# Substitutions in a minibinder against a YchJ-like protein

The target was the YchJ-like middle NTF2-like domain-containing protein from Burkholderiales.

Target sequence: MTLSRPDACPCGGASPAPAGRAPAPRYAACCGRFIDGGEAAPTALELMRSRYSAYVLGATDYLRATWDARTCPADLDADPTAPDAPRWLGLAVKRHAQADARHAEVEFVARYKLGGRAYRLHETSRFERDEHGFWRYVDGDVSER

Starting binder sequence: DDDDDDDDLARIRRRARRVRARIDGRWRDLYAYRTKQGLIFFFDPDGDIVAMSFFYNPYYYFQ

Predicted structure:
């Protein structure tokens, strides 16, 4: 299954800074640098945004490559057309904190639709820089609200 | 228009398993379903979605 790339980046350029009225950045100049362009995300914030975009686009290889091997599902298939796949509606980032050179957190809310109803994914995700210097998603703490 | 949305949610609920999951720092008895996308949905006993995560912590399993 192949999805075309969007003009506007699905992540909307989300950051803890207040969103202005500016349009979403172009995908190719935003998350496309990492998903398609082979560049490593330089911060956990950019990695988290790119992983959100990867879920929107079904970029399974990117999700696997950016996931801590200890926690990555063996059967990962991020097909966005699967019956149990949510339809993503947007991303907001509440906080980005880097505790040291190798550990960071991003708190975000991703809105999605499933079964005709809108819901929120609210997570504080933890990221670690691996032995080669690349940020990877490790795990997270879930909030109901 | 397609009405599969309601069927998809019902399908997910039927396949959900009992878990003890940590939500907002507190352990709760819930039901959970992990998709092949690596997403996990959490349901209360009434079948309503209460949370979702990009990560399924294996320590959430009910012991």
């Amino acid at each position: 299954m192949t999805l075309s790339r969007p003009d506007a980046c699905p992540c909307g350029g989300a950051s803890p800074a207040p969103a202005g009225r500016a349009p979403a950045p172009r995908y190719a100049a935003c998350c496309g640098r990492f998903i398609d362009g082979g560049e490593a995300a330089p911060t956990a914030l950019e990695l988290m945004r790119s992983r959100y975009s990867a879920y929107v686009l079904g970029a399974t290889d990117y999700l696997r490559a950016t996931w801590d091997a200890r926690t990555c599902p063996a059967d990962l298939d991020a097909d966005p057309t699967a019956p149990d796949a949510p339809r993503w509606l947007g991303l907001a980032v509440k906080r980005h904190a880097q505790a040291d050179a190798r550990h960071a957190e991003v708190e975000f809310v991703a809105r999605y639709k499933l079964g005709g109803r809108a819901y929120r994914l609210h997570e504080t995700s933890r990221f670690e820089r691996d032995e080669h210097g690349f940020w990877r998603y490790v795990d997270g703490d879930v909030s109901e609200r | 228009d397609d009405d599969d949305d309601d069927d998809d949610l019902a399908r997910i609920r039927r396949r959900a398993r009992r878990v003890r999951a940590r939500i907002d720092g507190r352990w709760r008895d819930l039901y959970a379903y992990r998709t092949k996308q690596g997403l996990i949905f959490f349901f209360d006993p009434d079948g309503d979605i209460v949370a979702m995560s990009f990560f399924y912590n294996p320590y959430y399993y009910f012991q």

All structures and binding effects described here, however plausible, were computed rather than measured.

## The binder's helix and strands

The first candidate had glutamine in place of the binder's Leu9, a helix residue that grazed target Leu114, Gly115 and Tyr119, and glutamate in place of Asp24, a loop residue hydrogen-bonded to target Val142, Ser143 and Glu144. It was predicted to bind far worse than the starting design. Gln9 made no stable contact and Glu24 lost the Ser143 bond, but their effects could not be separated.

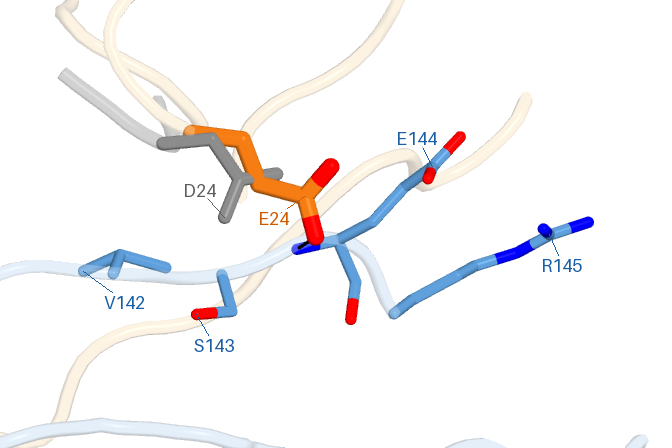
Glutamate (orange) in place of binder Asp24 (gray), beside target Val142 to Arg145 (blue). The close-ups each come from a single predicted structure, whose polar contacts are dashed; the text follows the consensus of the predictions, so the two can differ.

Next came glutamate in place of Asp8, which touched target Pro83, and histidine in place of Phe41, which lay against target Pro86, Tyr112 and Leu114 from the third strand. The pair was predicted to impair binding severely. Glu8 added contact with target Asp84, but His41 kept only Leu114, suggesting that a smaller, polar ring suited this hydrophobic patch poorly.

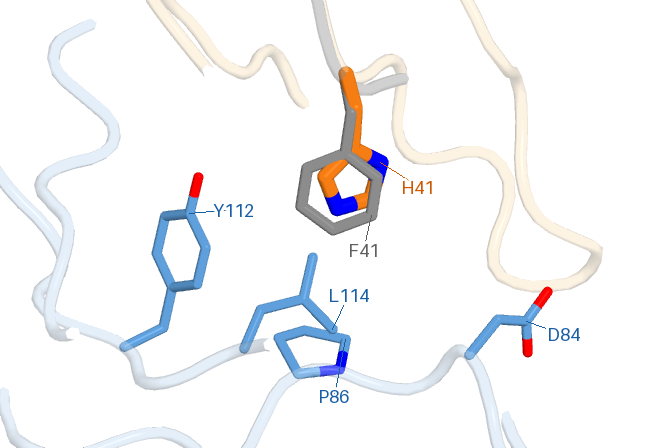
Histidine in place of binder Phe41, with target Pro86, Tyr112 and Leu114.

Asparagine in place of Asp24 was combined with phenylalanine in place of Val50 and serine in place of Ala51, all at sites bordering target residues Val142 to Glu144. This candidate was predicted to bind worse. Asn24 kept only its hydrogen bond to Val142, Phe50 still touched Glu144, and Ser51 made marginal contacts. No single cause was evident.

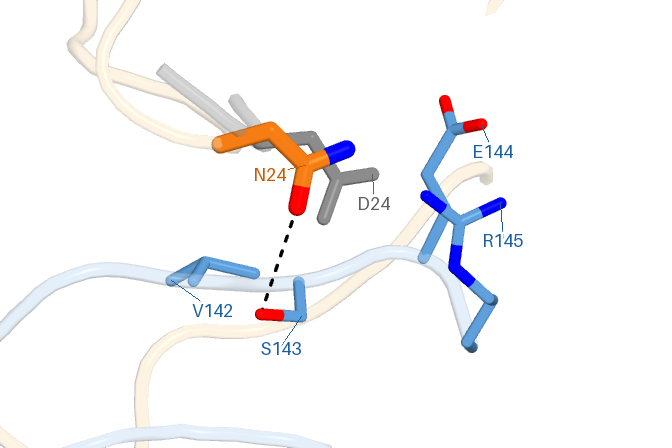
Asparagine in place of binder Asp24, near target Val142 to Arg145.

Another candidate carried glutamate in place of the lightly engaged Leu9, valine in place of Ile23, which touched target Val142 and Glu144, and glutamine in place of Leu39, which rested on target Tyr55, Pro86 and Trp88. It was predicted to bind far worse and could not be placed reliably on the target. A polar amide facing that nonpolar surface may have been costly, though no contacts were available to check this.

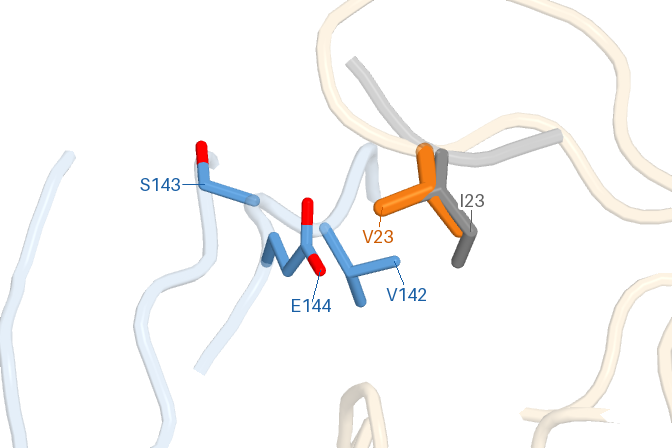
Valine in place of binder Ile23, with target Val142, Ser143 and Glu144.

## Contacts with the target's acidic loops

Methionine in place of Ile12, a helix residue against target Asp84 and Leu114, accompanied arginine in place of Lys36, whose loop backbone bonded to that of target Asp77. Binding was predicted to be about the same. Both new residues preserved those contacts, which probably explained the tolerance.

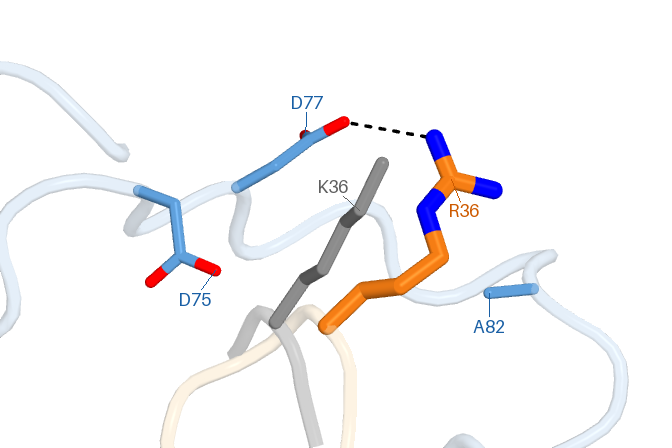
Arginine in place of binder Lys36, near target Asp75 and Asp77.

Lysine in place of Asp6, which grazed target Gly115, was paired with serine in place of Val50, a fourth-strand residue against target Glu144. The substitutions were predicted to leave binding essentially unchanged. Lys6 had no lasting partner, while Ser50 hydrogen-bonded to Glu144, perhaps offsetting the lost packing.

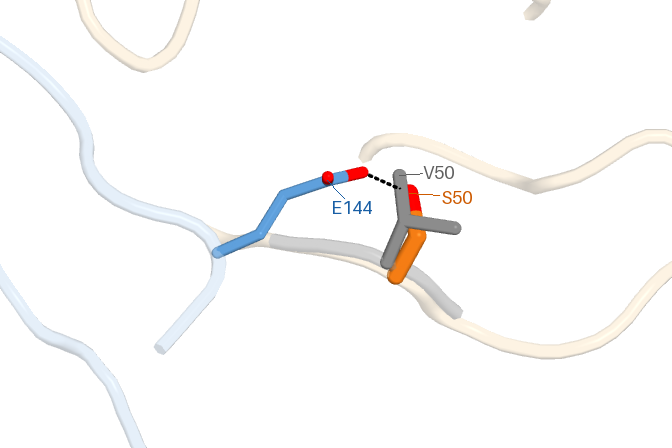
Serine in place of binder Val50, beside target Glu144.

The next candidate had leucine in place of Arg11, which brushed target Pro83, asparagine in place of Asp24, which sat near the like charge of target Glu144, and aspartate in place of Arg28, which formed a salt bridge with that glutamate. Together they were predicted to diminish binding. Asn24 hydrogen-bonded to Glu144, but Leu11 and Asp28 made no stable contacts. Losing the salt bridge may have outweighed any relief of repulsion.

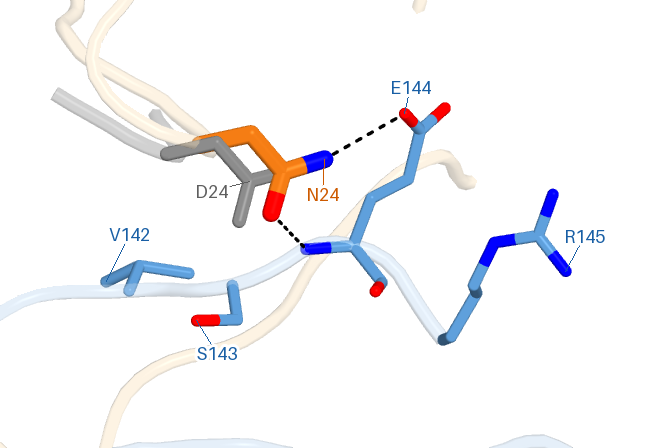
Asparagine in place of binder Asp24, alongside target Val142 to Arg145.

Isoleucine in place of Asp5, leucine in place of Lys36 and aspartate in place of Ile49 altered residues that contacted target Gly115, Asp77 and Tyr119, respectively. The result was predicted to bind much worse. Leu36 kept the backbone bond, but Ile5 disengaged, Asp49 scarcely reached Tyr119, and binder Asp8 and Ile12 lost their packing. A loosened helix and a charge at a formerly hydrophobic contact were both plausible causes.

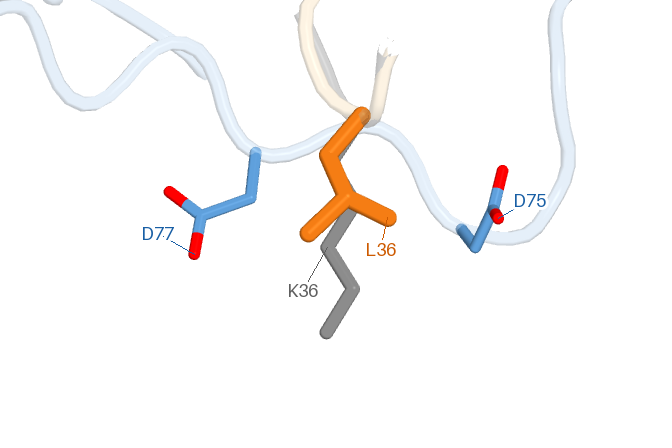
Leucine in place of binder Lys36, with target Asp75 and Asp77.

## The target's aromatic pocket and its surroundings

Methionine in place of Ile12 and asparagine in place of Thr35, both at sites touching target Asp84, were joined by methionine in place of Phe54. That loop residue sat among target Tyr55, Trp88, Phe108, Leu121 and Tyr137. The combination was predicted to improve binding, and all three substitutions entered the running best. Met12 kept its predecessor's contacts, Asn35 gained a hydrogen bond to the Asp84 backbone, and Met54 retained the pocket contacts except Tyr137. The new bond or methionine's flexibility may have helped, but neither was tested alone.

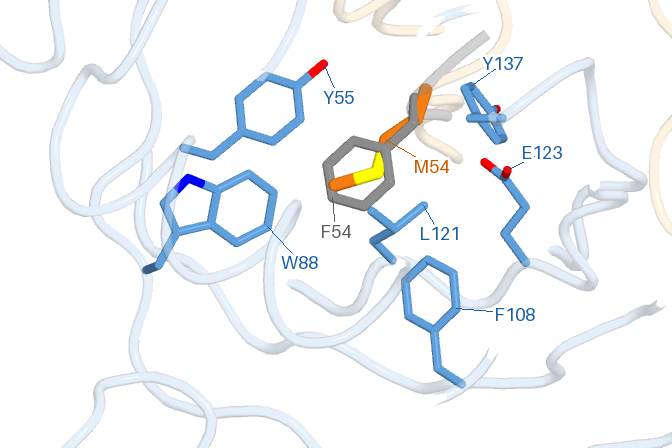
Methionine in place of binder Phe54, among target Tyr55, Trp88, Phe108, Leu121 and Tyr137.

On this background came tyrosine in place of Asp6, which had no stable contact, methionine in place of Lys36, against target Asp77, and glutamate in place of Phe55, which touched target Asp139 and bonded through its backbone to target Tyr137. Predicted binding hardly moved. Tyr6 stayed free, Met36 added contact with target Asp75, and Glu55 lay against Tyr137 without the bond. The binder's aromatic ring at position 55 thus appeared dispensable.

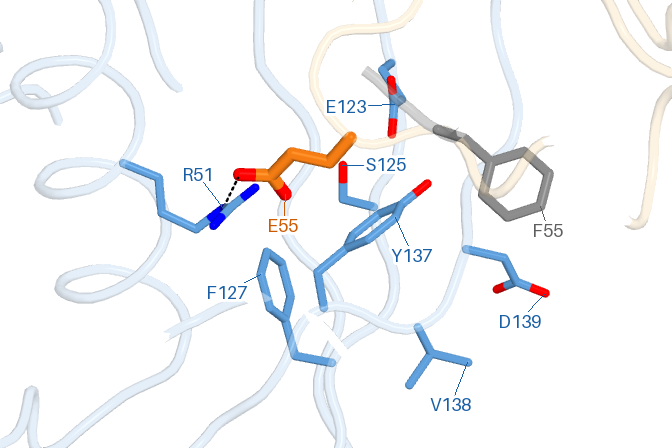
Glutamate in place of binder Phe55, near target Arg51, Tyr137 and Asp139.

Valine in place of Asp8, now only grazing target Pro83, was tested with histidine in place of Asp24, bonded to target Val142 through Glu144, and valine in place of the pocket residue Met54. This candidate was predicted to bind about as well as the running best. Val8 settled against Pro83 and His24 kept the Val142 and Ser143 bonds, whereas Val54 lost target Trp88 and a backbone bond to target Glu123. Gains and losses may have balanced.

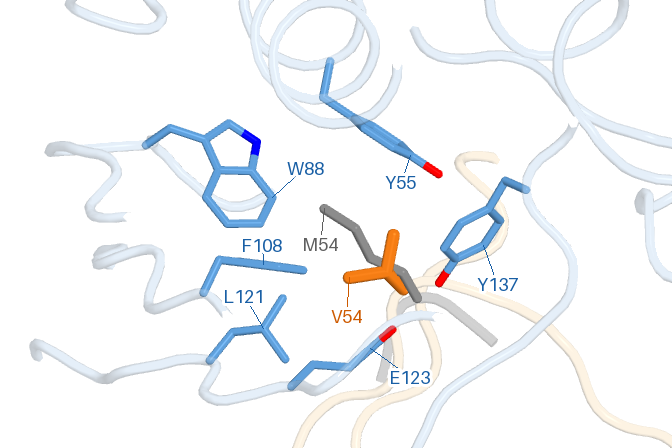
Valine in place of binder Met54, with target Tyr55, Trp88, Phe108 and Leu121.

Alanine in place of Gln37, a loop residue touching target Tyr55, Ala78 and Ala85, came with isoleucine in place of Leu39, which met target Tyr55, Pro86 and Trp88. These were predicted to impair binding. Ala37 lost Ala85 and traded a hydrogen bond to Ala78 for one to target Asp77. Ile39 no longer reached Trp88, possibly because isoleucine branches closer to the backbone.

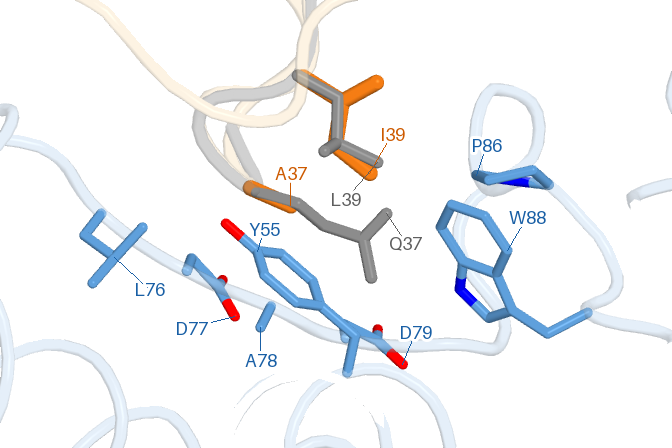
Alanine in place of binder Gln37 and isoleucine in place of Leu39, near target Tyr55, Ala78, Pro86 and Trp88.

Alanine in place of Gln37 was then paired with serine in place of Asp5, which touched target Gly115. No appreciable change in binding was predicted. Ser5 kept that contact and Ala37 behaved as before, pointing to Ile39 as the likelier cause of the preceding loss.

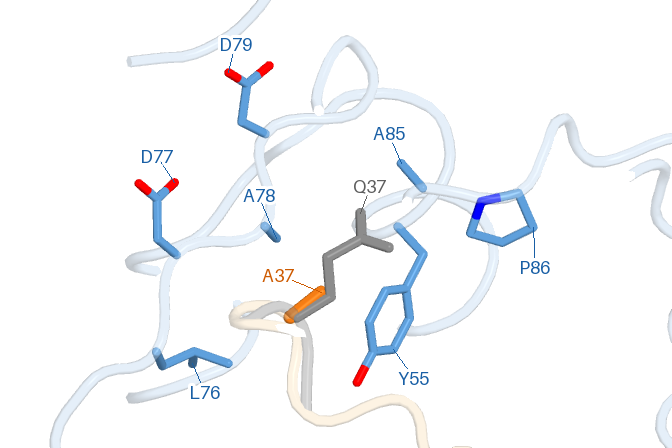
Alanine in place of binder Gln37, with target Tyr55, Asp77, Ala78 and Ala85.

## The target's C-terminal strand and the loop around Asp77

Phenylalanine in place of Ile23 and threonine in place of Asp24 changed two residues lying along target Val142 to Glu144. With them came valine in place of Gly38, which skimmed target Trp67, Pro73 and Leu76. The set was predicted to diminish binding sharply, and no reliable bound arrangement emerged. Added bulk at binder position 23 or 38 might have caused crowding, but this remained conjecture.

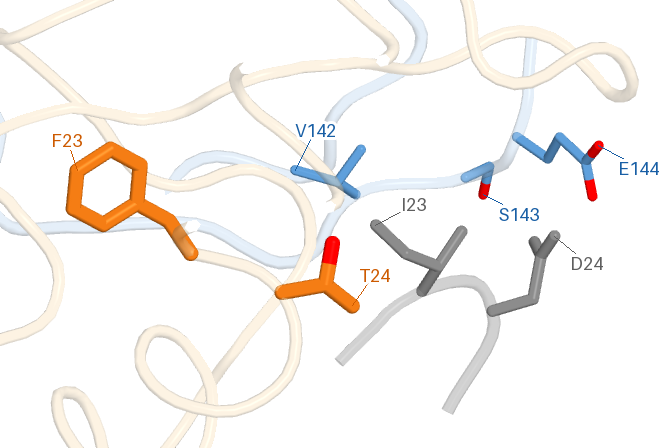
Threonine in place of binder Asp24 and phenylalanine in place of Ile23, overlaid on the earlier design's pose beside target Val142 to Glu144.

A further candidate had glycine in place of Phe55, which contacted target Tyr137 and Asp139, and proline in place of Asn57, which lacked a stable partner. It was predicted to bind better, and both substitutions were carried forward. Gly55 kept the backbone bond to Tyr137, Pro57 met target Val142, and binder Tyr56 reached target Thr71. Glycine's freedom and proline's rigidity may together have fitted the loop more closely to the target.

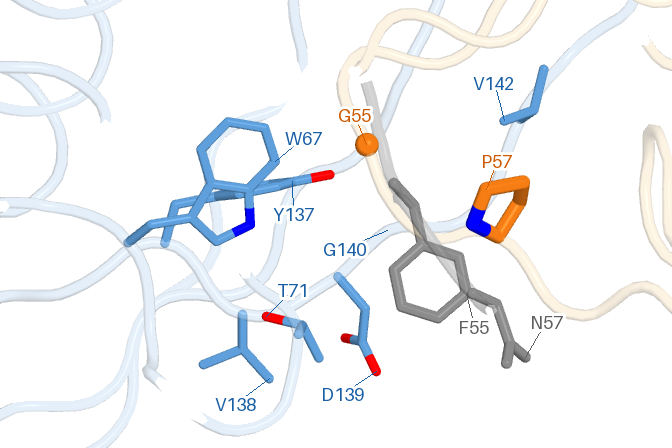
Glycine in place of binder Phe55 and proline in place of Asn57, with target Thr71, Tyr137, Asp139 and Val142.

Arginine in place of Lys36, against target Asp77, returned alongside alanine in place of Met52, a fourth-strand residue touching target Trp88, Tyr112 and Leu121. The pair was predicted to boost binding and joined the running best. Arg36 added a salt bridge with Asp77 and a hydrogen bond to the backbone of target Asp75. Ala52 gave up Trp88, while binder Tyr56 took over the bond to target Tyr137 and added one to target Gly140. Since Arg36 had earlier appeared in a neutral candidate, the benefit may have depended on the smaller Ala52 or on the substitutions adopted in between.

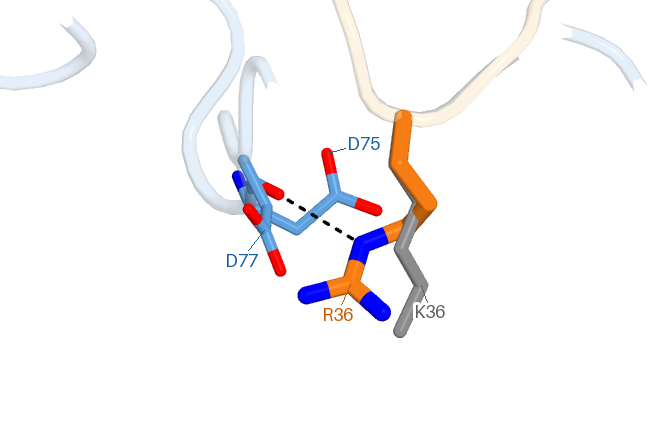
Arginine in place of binder Lys36, beside target Asp75 and Asp77.

Serine in place of Asp24, still bonded to target Val142, Ser143 and Glu144, was combined with histidine in place of Pro58, which brushed target Gly140 and Asp141. The candidate was predicted to bind much like the running best. Ser24 lost the Ser143 bond, and His58 hydrogen-bonded to target Arg126 and Asp139. The lost bond was apparently either minor or compensated.

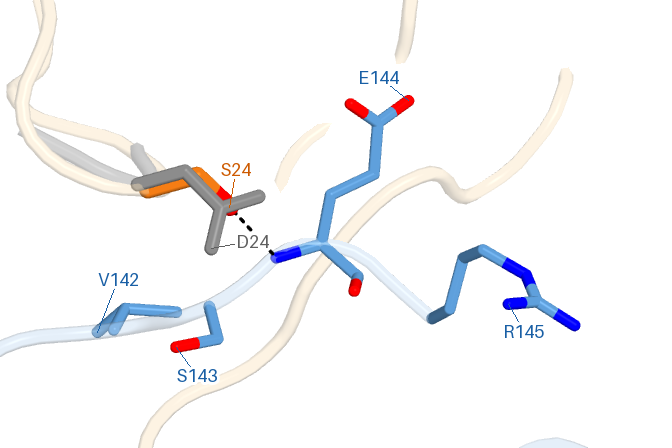
Serine in place of binder Asp24, with target Val142 to Arg145.

Valine in place of Ile23, on the first strand against target Val142, Ser143 and Glu144, was tried with alanine in place of Pro45, a loop residue without lasting target contact. Binding was predicted to stay about level. Val23 kept all three contacts and Ala45 gained none, so the earlier severe loss involving Val23 more likely arose from Glu9 or Gln39.

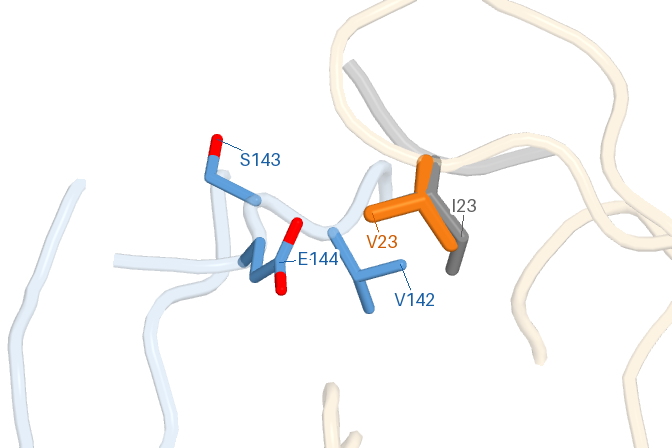
Valine in place of binder Ile23, against target Val142, Ser143 and Glu144.

## The whole interface

The overall best design carried Met12, Asn35, Arg36, Ala52, Met54, Gly55 and Pro57. It was predicted to bind far better than the starting design, with a confidently modelled interface.

Final binder sequence: DDDDDDDDLARMRRRARRVRARIDGRWRDLYAYRNRQGLIFFFDPDGDIVAASMGYPPYYYFQ

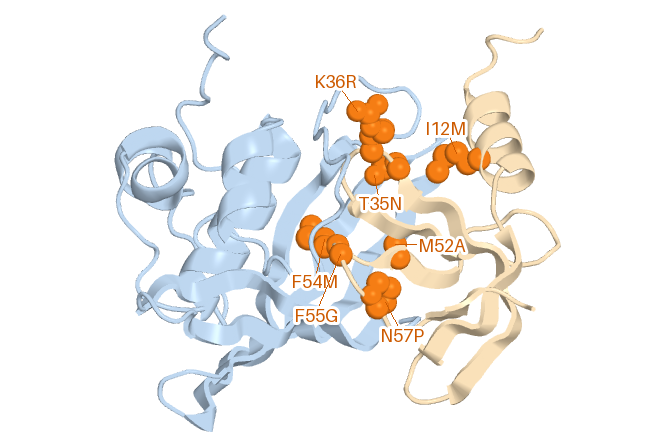
The final complex, with the target pale blue, the binder pale orange and side chains that differ from the start as orange spheres.

The predictions favored a hydrophobic center, with binder Leu39 against target Tyr55, Pro86 and Trp88, Phe41 against target Tyr112 and Leu114, and Ile49 on target Tyr119. They also favored a nonpolar residue such as methionine at binder position 54, a small Ala52 nearby, and nonpolar helix residues at 9 and 12. Around this center, the preferred design met the target's acidic residues with polar or basic partners: binder Asn35 for Asp84, Arg36 for Asp77 and Arg28 for Glu144. Binder Gly55 and Pro57 were favored as a pair. Along the target's C-terminal strand, binder position 23 accepted isoleucine or valine, and position 24 accepted aspartate, histidine or serine.

The predictions argued against polar residues at binder positions 9, 39, 41 and 49, isoleucine at 39, an acid at 28, asparagine, glutamate or threonine at 24, and extra bulk at 23 or 38. Each of these cautions rested on candidates with several substitutions, so individual blame remained an inference.